Designing a minibinder against a DsbD N-terminal domain protein

The target is a thiol:disulfide interchange protein DsbD N-terminal domain-containing protein from Bacteroidota.

Target sequence: MKMKKLTLIGLLVLGFQLLSQAQIKDPIVWTFAAVKTSYKHTYDIQMTAVIPKPWHIYSQSQGPGGPLPTKISFNTNPLVTVLGKPAEKGSMKEIKDEIFNIKVKLMSGTVVYTQRIKLQDDYKTNISGTIQYLVCDDKQCLPPAKKTFSVAL

Starting binder sequence: DEEELEEEMEALEERMRRIRAMMFYLASSGGGGNNDDDDAIEDAMYALQYPMQNLKIEYLAIRRKLQ

A model of the two together, with the target as the first chain:
Amino acid sequence: MKMKKLTLIGLLVLGFQLLSQAQIKDPIVWTFAAVKTSYKHTYDIQMTAVIPKPWHIYSQSQGPGGPLPTKISFNTNPLVTVLGKPAEKGSMKEIKDEIFNIKVKLMSGTVVYTQRIKLQDDYKTNISGTIQYLVCDDKQCLPPAKKTFSVAL
Amino acid sequence: DEEELEEEMEALEERMRRIRAMMFYLASSGGGGNNDDDDAIEDAMYALQYPMQNLKIEYLAIRRKLQ
């Protein structure tokens, strides 16, 4: 009877852990587009996050000591030159972290990241990369997220 | 009850200070210019930031109960 009880308890524990991991998934919805600009061979890569209430992420621009910012990284493509850094537009709220007395910038709602790039000539290619971020509300933070993307030019 | 909550808050503060010290150590170890090392440090920083933020949330919830 010991082995049957241990097997049943093992199955219940495994089932419980599976249910716990399936509870809350990353609620952020990302869309990606390449928008041709008025400059020849130049595109704006728009990376749009829809962040439903009550969730937020952290601005890509944070002071020292704060939570890690949203980070956008582009894979190397020899046909593509990345021009400058992404712009971040959306609802930003600055709060004070009362525990460490630091400023923290939160992003919510619809947030658009825009990266200007230049494509060599009229080649057909993609630009790809990764977005890392932390999703939190007042009750919890979700495990760190990594969103990969690829956009046709 | 109130004393137990205050003890929990103190324990949470100590855990947060330890994580913050680890994050400072990792930040001081970066900057070598090696992309693989920088990526590993960044992943470690995100891994520490996740428990840090959840500890802050728990701390503030307990503090609210004491008010």

All structures here are computed models, and the binding outcomes drawn from them are predictions, not measurements.

The first design puts phenylalanine in place of Gln53 on the binder's second helix, and it is predicted to bind worse than the start. Glutamine rests against the target's Leu134 and Cys141, whereas the variant cannot be placed reliably. A rigid ring may be too bulky here, though no dependable contacts confirm that. The starting design remains the current lead.

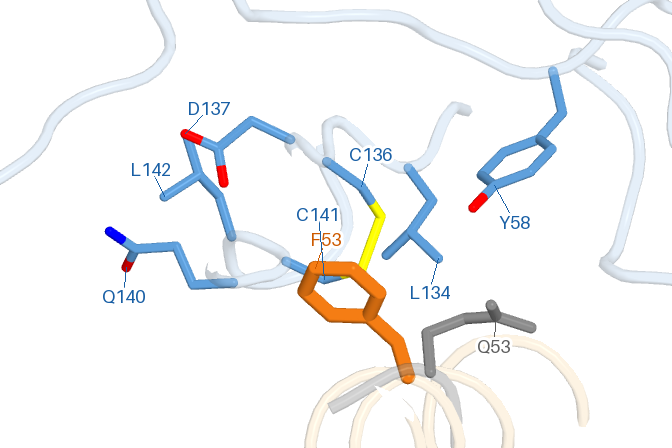
Phenylalanine in place of Gln53, overlaid on the earlier pose near target Leu134 and Cys141, with the old side chain gray, the new one orange and target residues blue. Each close-up shows one of several predicted models, with close polar atoms joined by dashes; the text counts only contacts that most of the models share.

With leucine in place of Tyr50, also on the second helix, predicted affinity decreases. Tyrosine spreads across the target's Leu134 and the loop from Cys141 to Pro144. The variant's pose is uncertain, but leucine is plausibly too short to cover that patch.

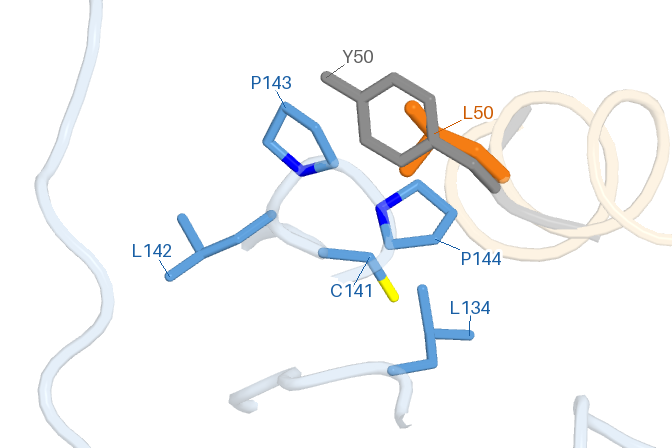
Leucine in place of Tyr50, near target Leu134 and Cys141 to Pro144.

Isoleucine in place of Lys56, farther along the same helix, comes out behind in the prediction. Lysine lies against the target's Ile99 and Phe100 and forms a salt bridge with Asp97. Isoleucine cannot supply that charge, a likely cost, although the model settles on no trustworthy arrangement for it.

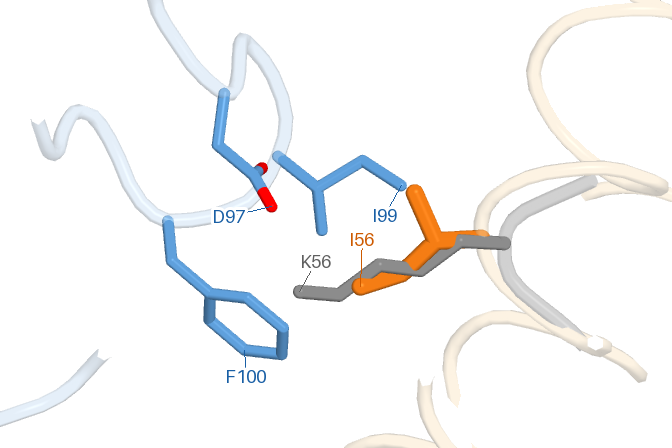
Isoleucine in place of Lys56, beside target Asp97, Ile99 and Phe100.

Putting tryptophan in place of Asn54 on the second helix is computed to be unfavorable. Asparagine touches the target's Cys141 and hydrogen-bonds to its backbone. Without a reliable pose for the variant, added bulk and loss of that bond are both possible causes.

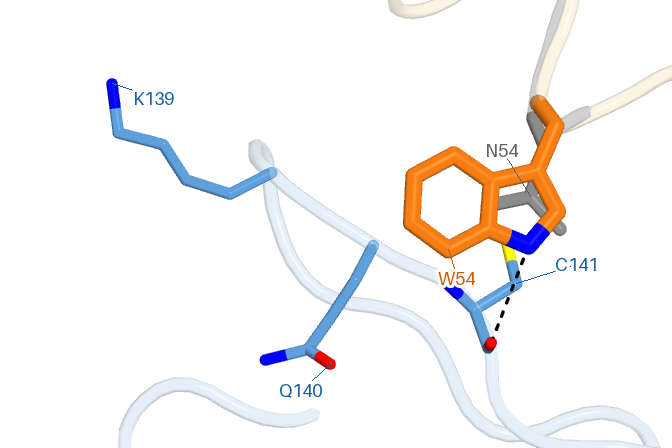
Tryptophan in place of Asn54, near target Lys139, Gln140 and Cys141.

A design with isoleucine in place of Asn54 is expected to be a weaker binder than the current lead. Its placement is also uncertain. Isoleucine is much smaller than tryptophan and its side chain cannot hydrogen-bond, which suggests that the link to the target's Cys141 backbone matters beyond size alone. Asn54 stays.

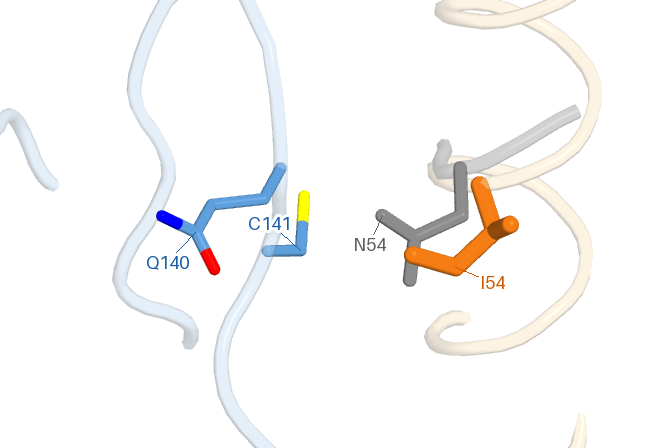
Isoleucine in place of Asn54, beside target Gln140 and Cys141.

With tryptophan in place of Tyr46 on the second helix, predicted affinity increases greatly. Tyrosine sits among the target's Leu68, Gln132, Tyr133 and Pro144, hydrogen-bonding to the backbones of Pro69 and Gln132. Tryptophan keeps those neighbors, adds packing against Pro69 and Leu134, and trades the backbone bonds for a different hydrogen bond to Gln132. Nearby, binder Gln49 gains contact with target Leu68, while binder Asp43 loses its hydrogen bond to target Gln132. The larger ring probably fills this mostly nonpolar site more completely, outweighing the lost bonds. This design becomes the current lead.

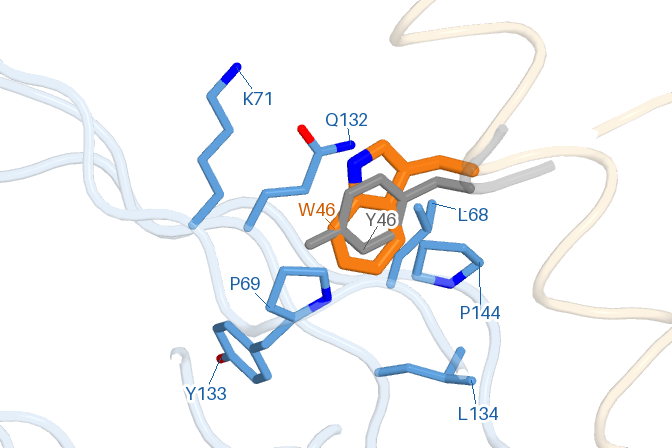
Tryptophan in place of Tyr46, among target Leu68, Pro69, Gln132, Tyr133, Leu134 and Pro144.

Valine in place of Glu42, a turn earlier on that helix, leaves predicted affinity about the same. Glutamate forms a salt bridge with the target's Lys71, while valine only grazes Lys71 and Gln132. The bridge may be worth little, as is common where water competes for the charges. The change is not kept.

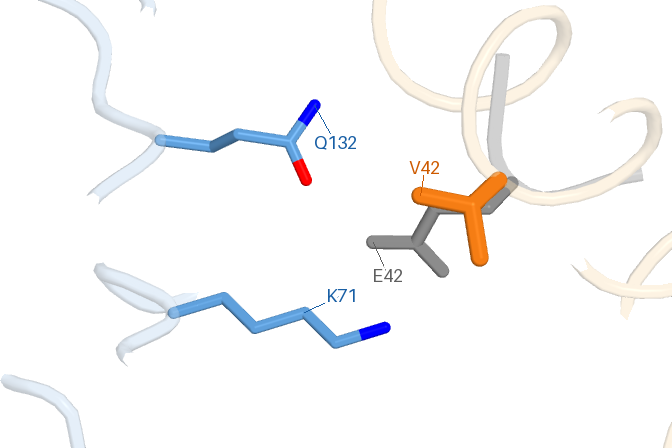
Valine in place of Glu42, near target Lys71 and Gln132.

On the binder's first helix, tryptophan in place of Arg17 comes out level in the prediction. Arginine hardly reaches the target's Ile99 and Phe100, and tryptophan settles against Phe100. The added contact brings no clear benefit, so Arg17 stays.

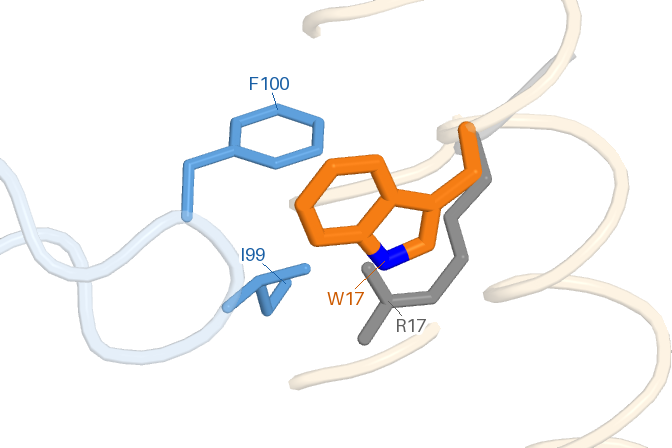
Tryptophan in place of Arg17, beside target Ile99 and Phe100.

A design with tyrosine in place of Arg20, on the first helix, is predicted to bind worse. Both side chains lean on the target's Phe100, so the contacts do not explain the difference. Arginine's charge or flexibility may matter, and it is retained.

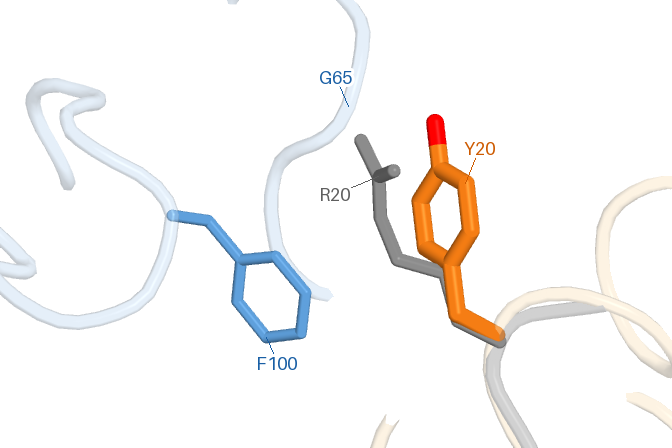
Tyrosine in place of Arg20, near target Gly65 and Phe100, with the old binder overlaid on the new pose.

Aspartate in place of Gln49, on the second helix, comes out ahead in the prediction. Both residues touch the target's Pro67 and Leu68 and hydrogen-bond to the Leu68 backbone, but aspartate no longer reaches Leu134. Binder Gln53 gains contact with target Pro67 and gives up a hydrogen bond to target Tyr58. A short carboxylate is a good partner for a backbone NH, and it may hold this loop with less flexibility to surrender. The current lead now carries Trp46 and Asp49.

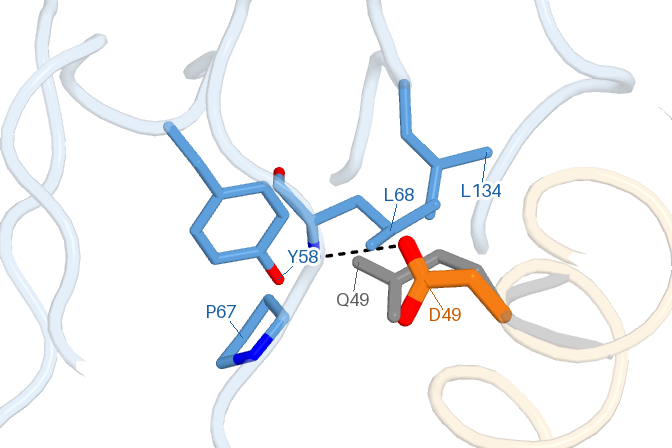
Aspartate in place of Gln49, among target Tyr58, Pro67, Leu68 and Leu134.

Tryptophan in place of Tyr50 is computed to be roughly neutral. It covers the same target patch, Leu134 and Cys141 to Pro144, and adds hydrogen bonds to the backbones of Cys141 and Leu142. These may merely replace bonds to water. Tyr50 stays.

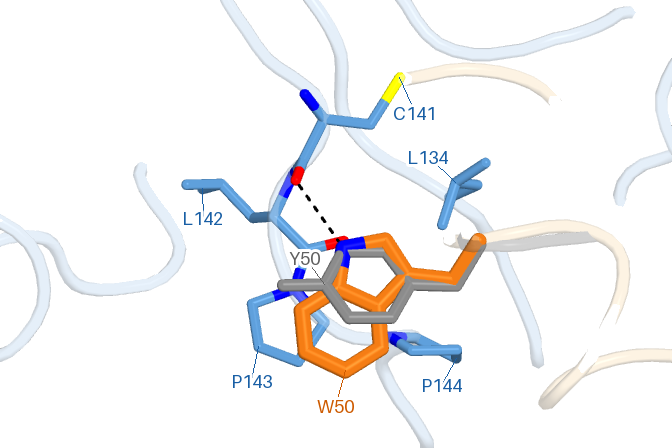
Tryptophan in place of Tyr50, near target Leu134 and Cys141 to Pro144.

With leucine in place of Met16 on the first helix, predicted affinity hardly moves. Methionine touches the target's Ile99 and Phe100, and leucine keeps only Ile99, so reaching Phe100 from here seems dispensable. The current lead is unchanged.

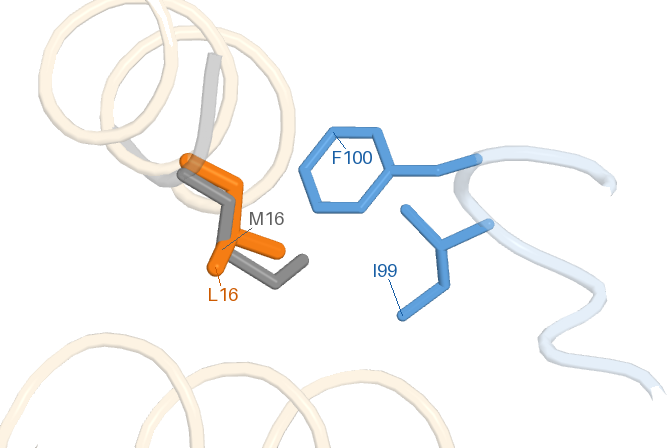
Leucine in place of Met16, beside target Ile99 and Phe100.

A design with histidine in place of Arg17 is predicted to bind about as well as the current lead and is set aside. Histidine rests on the target's Phe100, which arginine only brushes. As with tryptophan here, a ring at this apparent edge of the interface seems to add little.

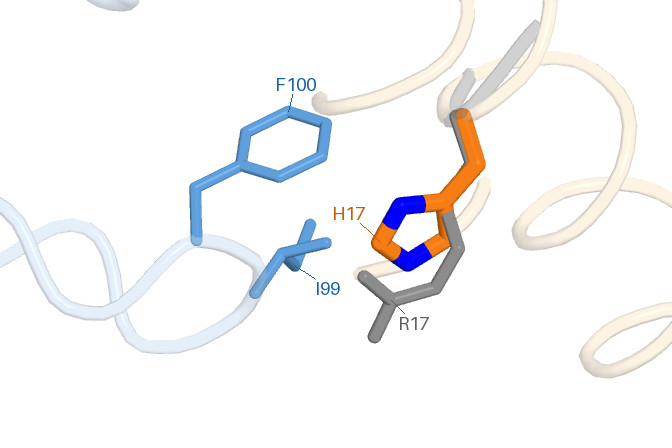
Histidine in place of Arg17, near target Ile99 and Phe100.

With tryptophan in place of Asp49, predicted affinity decreases sharply. The ring keeps contact with the target's Pro67 and Leu68 and adds Tyr58 and Leu134, but the hydrogen bond to the Leu68 backbone disappears. Binder Gln53 and Lys56 also lose their packing against target Pro67 and Asp97, respectively. Glutamine and aspartate both make the backbone bond, so its loss, perhaps together with crowding, is the likely cause. Asp49 is retained.

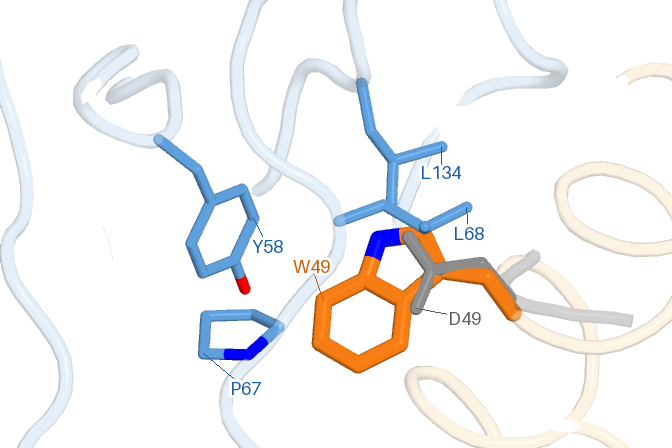
Tryptophan in place of Asp49, among target Tyr58, Pro67, Leu68 and Leu134.

Glutamate in place of Arg20 comes out far behind in the prediction. In the current lead, arginine lies against the target's Phe100 and hydrogen-bonds to the Gly65 backbone. Glutamate keeps no consistent contact, probably because it is shorter and cannot donate a hydrogen bond to a backbone carbonyl. Binder Lys56 also loses its packing against target Asp97, and a new salt bridge between binder Asp43 and target Lys146 does not compensate. Arg20 stays.

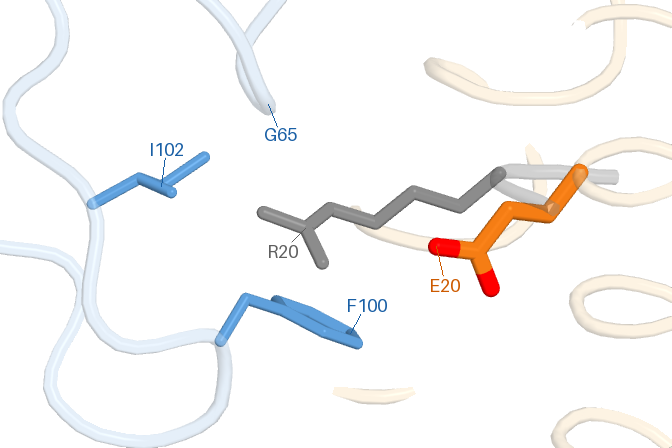
Glutamate in place of Arg20, near target Gly65, Phe100 and Ile102.

Putting glutamate in place of Asn54 makes little difference to predicted affinity. Glutamate preserves both the contact with the target's Cys141 and the bond to its backbone, although binder Glu42 and Gln53 lose packing against target Lys71 and Cys141, respectively. Set beside tryptophan and isoleucine, this suggests the position needs a polar group able to meet that backbone. The change is not carried forward.

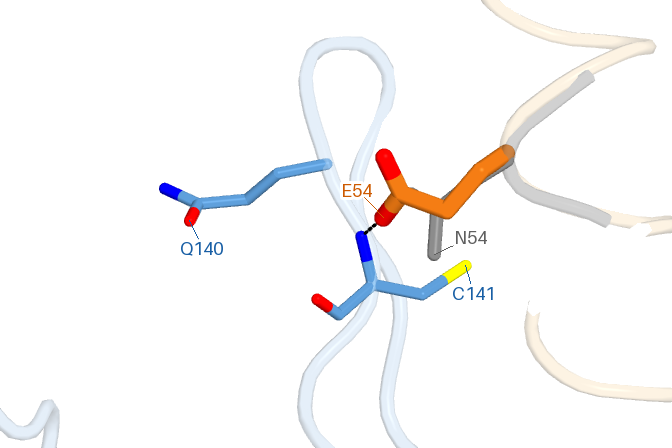
Glutamate in place of Asn54, beside target Gln140 and Cys141.

Arginine in place of Tyr50 comes out about even in the prediction. It spans the same target residues as tyrosine and adds hydrogen bonds to the Cys141 and Leu142 backbones, while binder Asp49 loses contact with target Pro67. Tyrosine, tryptophan and arginine all offer reach and a flat group, which leucine lacks, so shape may matter more here than hydrophobicity. Tyr50 remains.

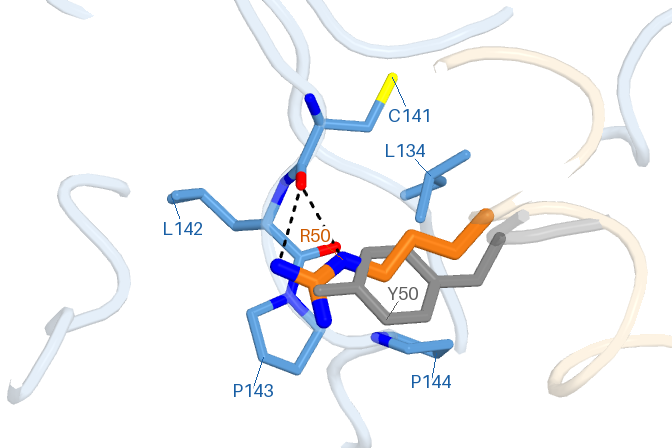
Arginine in place of Tyr50, near target Leu134 and Cys141 to Pro144.

Glutamine in place of Met45, on the second helix, is computed to be about neutral and is not adopted. Methionine sits against the target's Leu68 and glutamine scarcely meets it, suggesting that this contact contributes little.

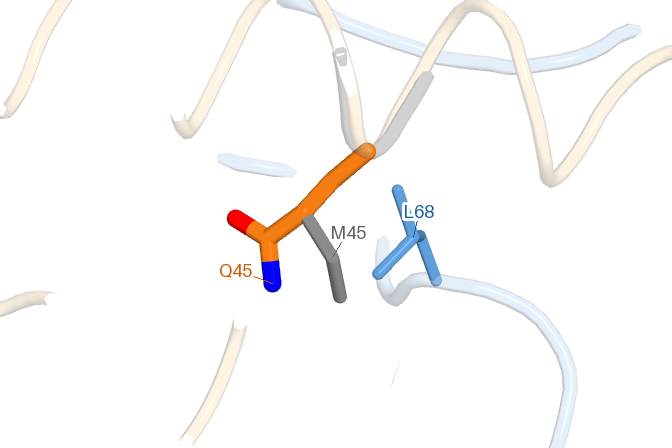
Glutamine in place of Met45, beside target Leu68, with the old binder overlaid on the new pose.

A design with asparagine in place of Ile57, on the second helix, is expected to be a much weaker binder. Isoleucine nestles against the target's Lys139 and Gln140, and asparagine retains only Lys139. Polar residues also carry nonpolar stretches of carbon, and isoleucine probably covers these better than an amide can. Ile57 stays.

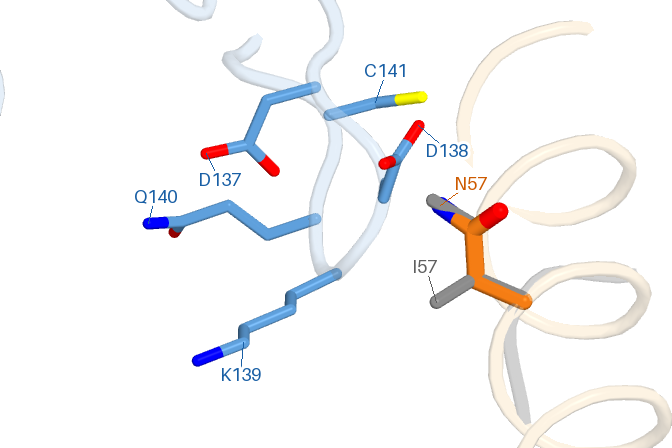
Asparagine in place of Ile57, near the target loop from Asp137 to Cys141.

The best design overall has tryptophan in place of Tyr46 and aspartate in place of Gln49. It is predicted to bind far better than the start, and its interface is modeled with confidence.

Final binder sequence: DEEELEEEMEALEERMRRIRAMMFYLASSGGGGNNDDDDAIEDAMWALDYPMQNLKIEYLAIRRKLQ

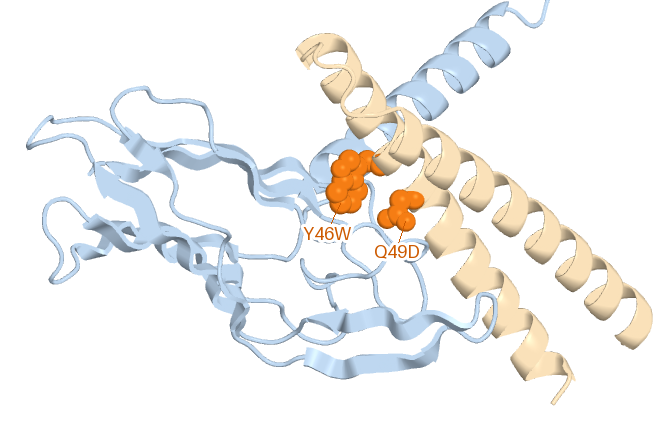
The whole final complex, with the target pale blue, the binder pale orange, and binder Trp46 and Asp49 as orange spheres.

The predictions favor a binder whose second helix carries most of the interface. They favor tryptophan at position 46, against the target's Leu68, Gln132, Tyr133 and Pro144, and a short hydrogen-bond acceptor, aspartate, at 49 for the target's Leu68 backbone. Position 50 suits a long side chain with a flat group, and 54 a polar one that bonds to the target's Cys141 backbone. Binder Gln53, Lys56 and Ile57 are each preferred to the single alternative tried, pointing to a slim side chain at 53, a positive charge facing target Asp97 at 56, and a nonpolar one at 57. On the first helix, the predictions favor arginine at 20, reaching the target's Gly65 and Phe100, while binder positions 16, 17, 42 and 45 tolerate the changes tried.

The predictions argue most strongly against a bulky ring at 49, a negative charge at 20 and a small polar residue at 57. They also disfavor tyrosine at 20, leucine at 50, phenylalanine at 53, tryptophan or isoleucine at 54, and isoleucine at 56.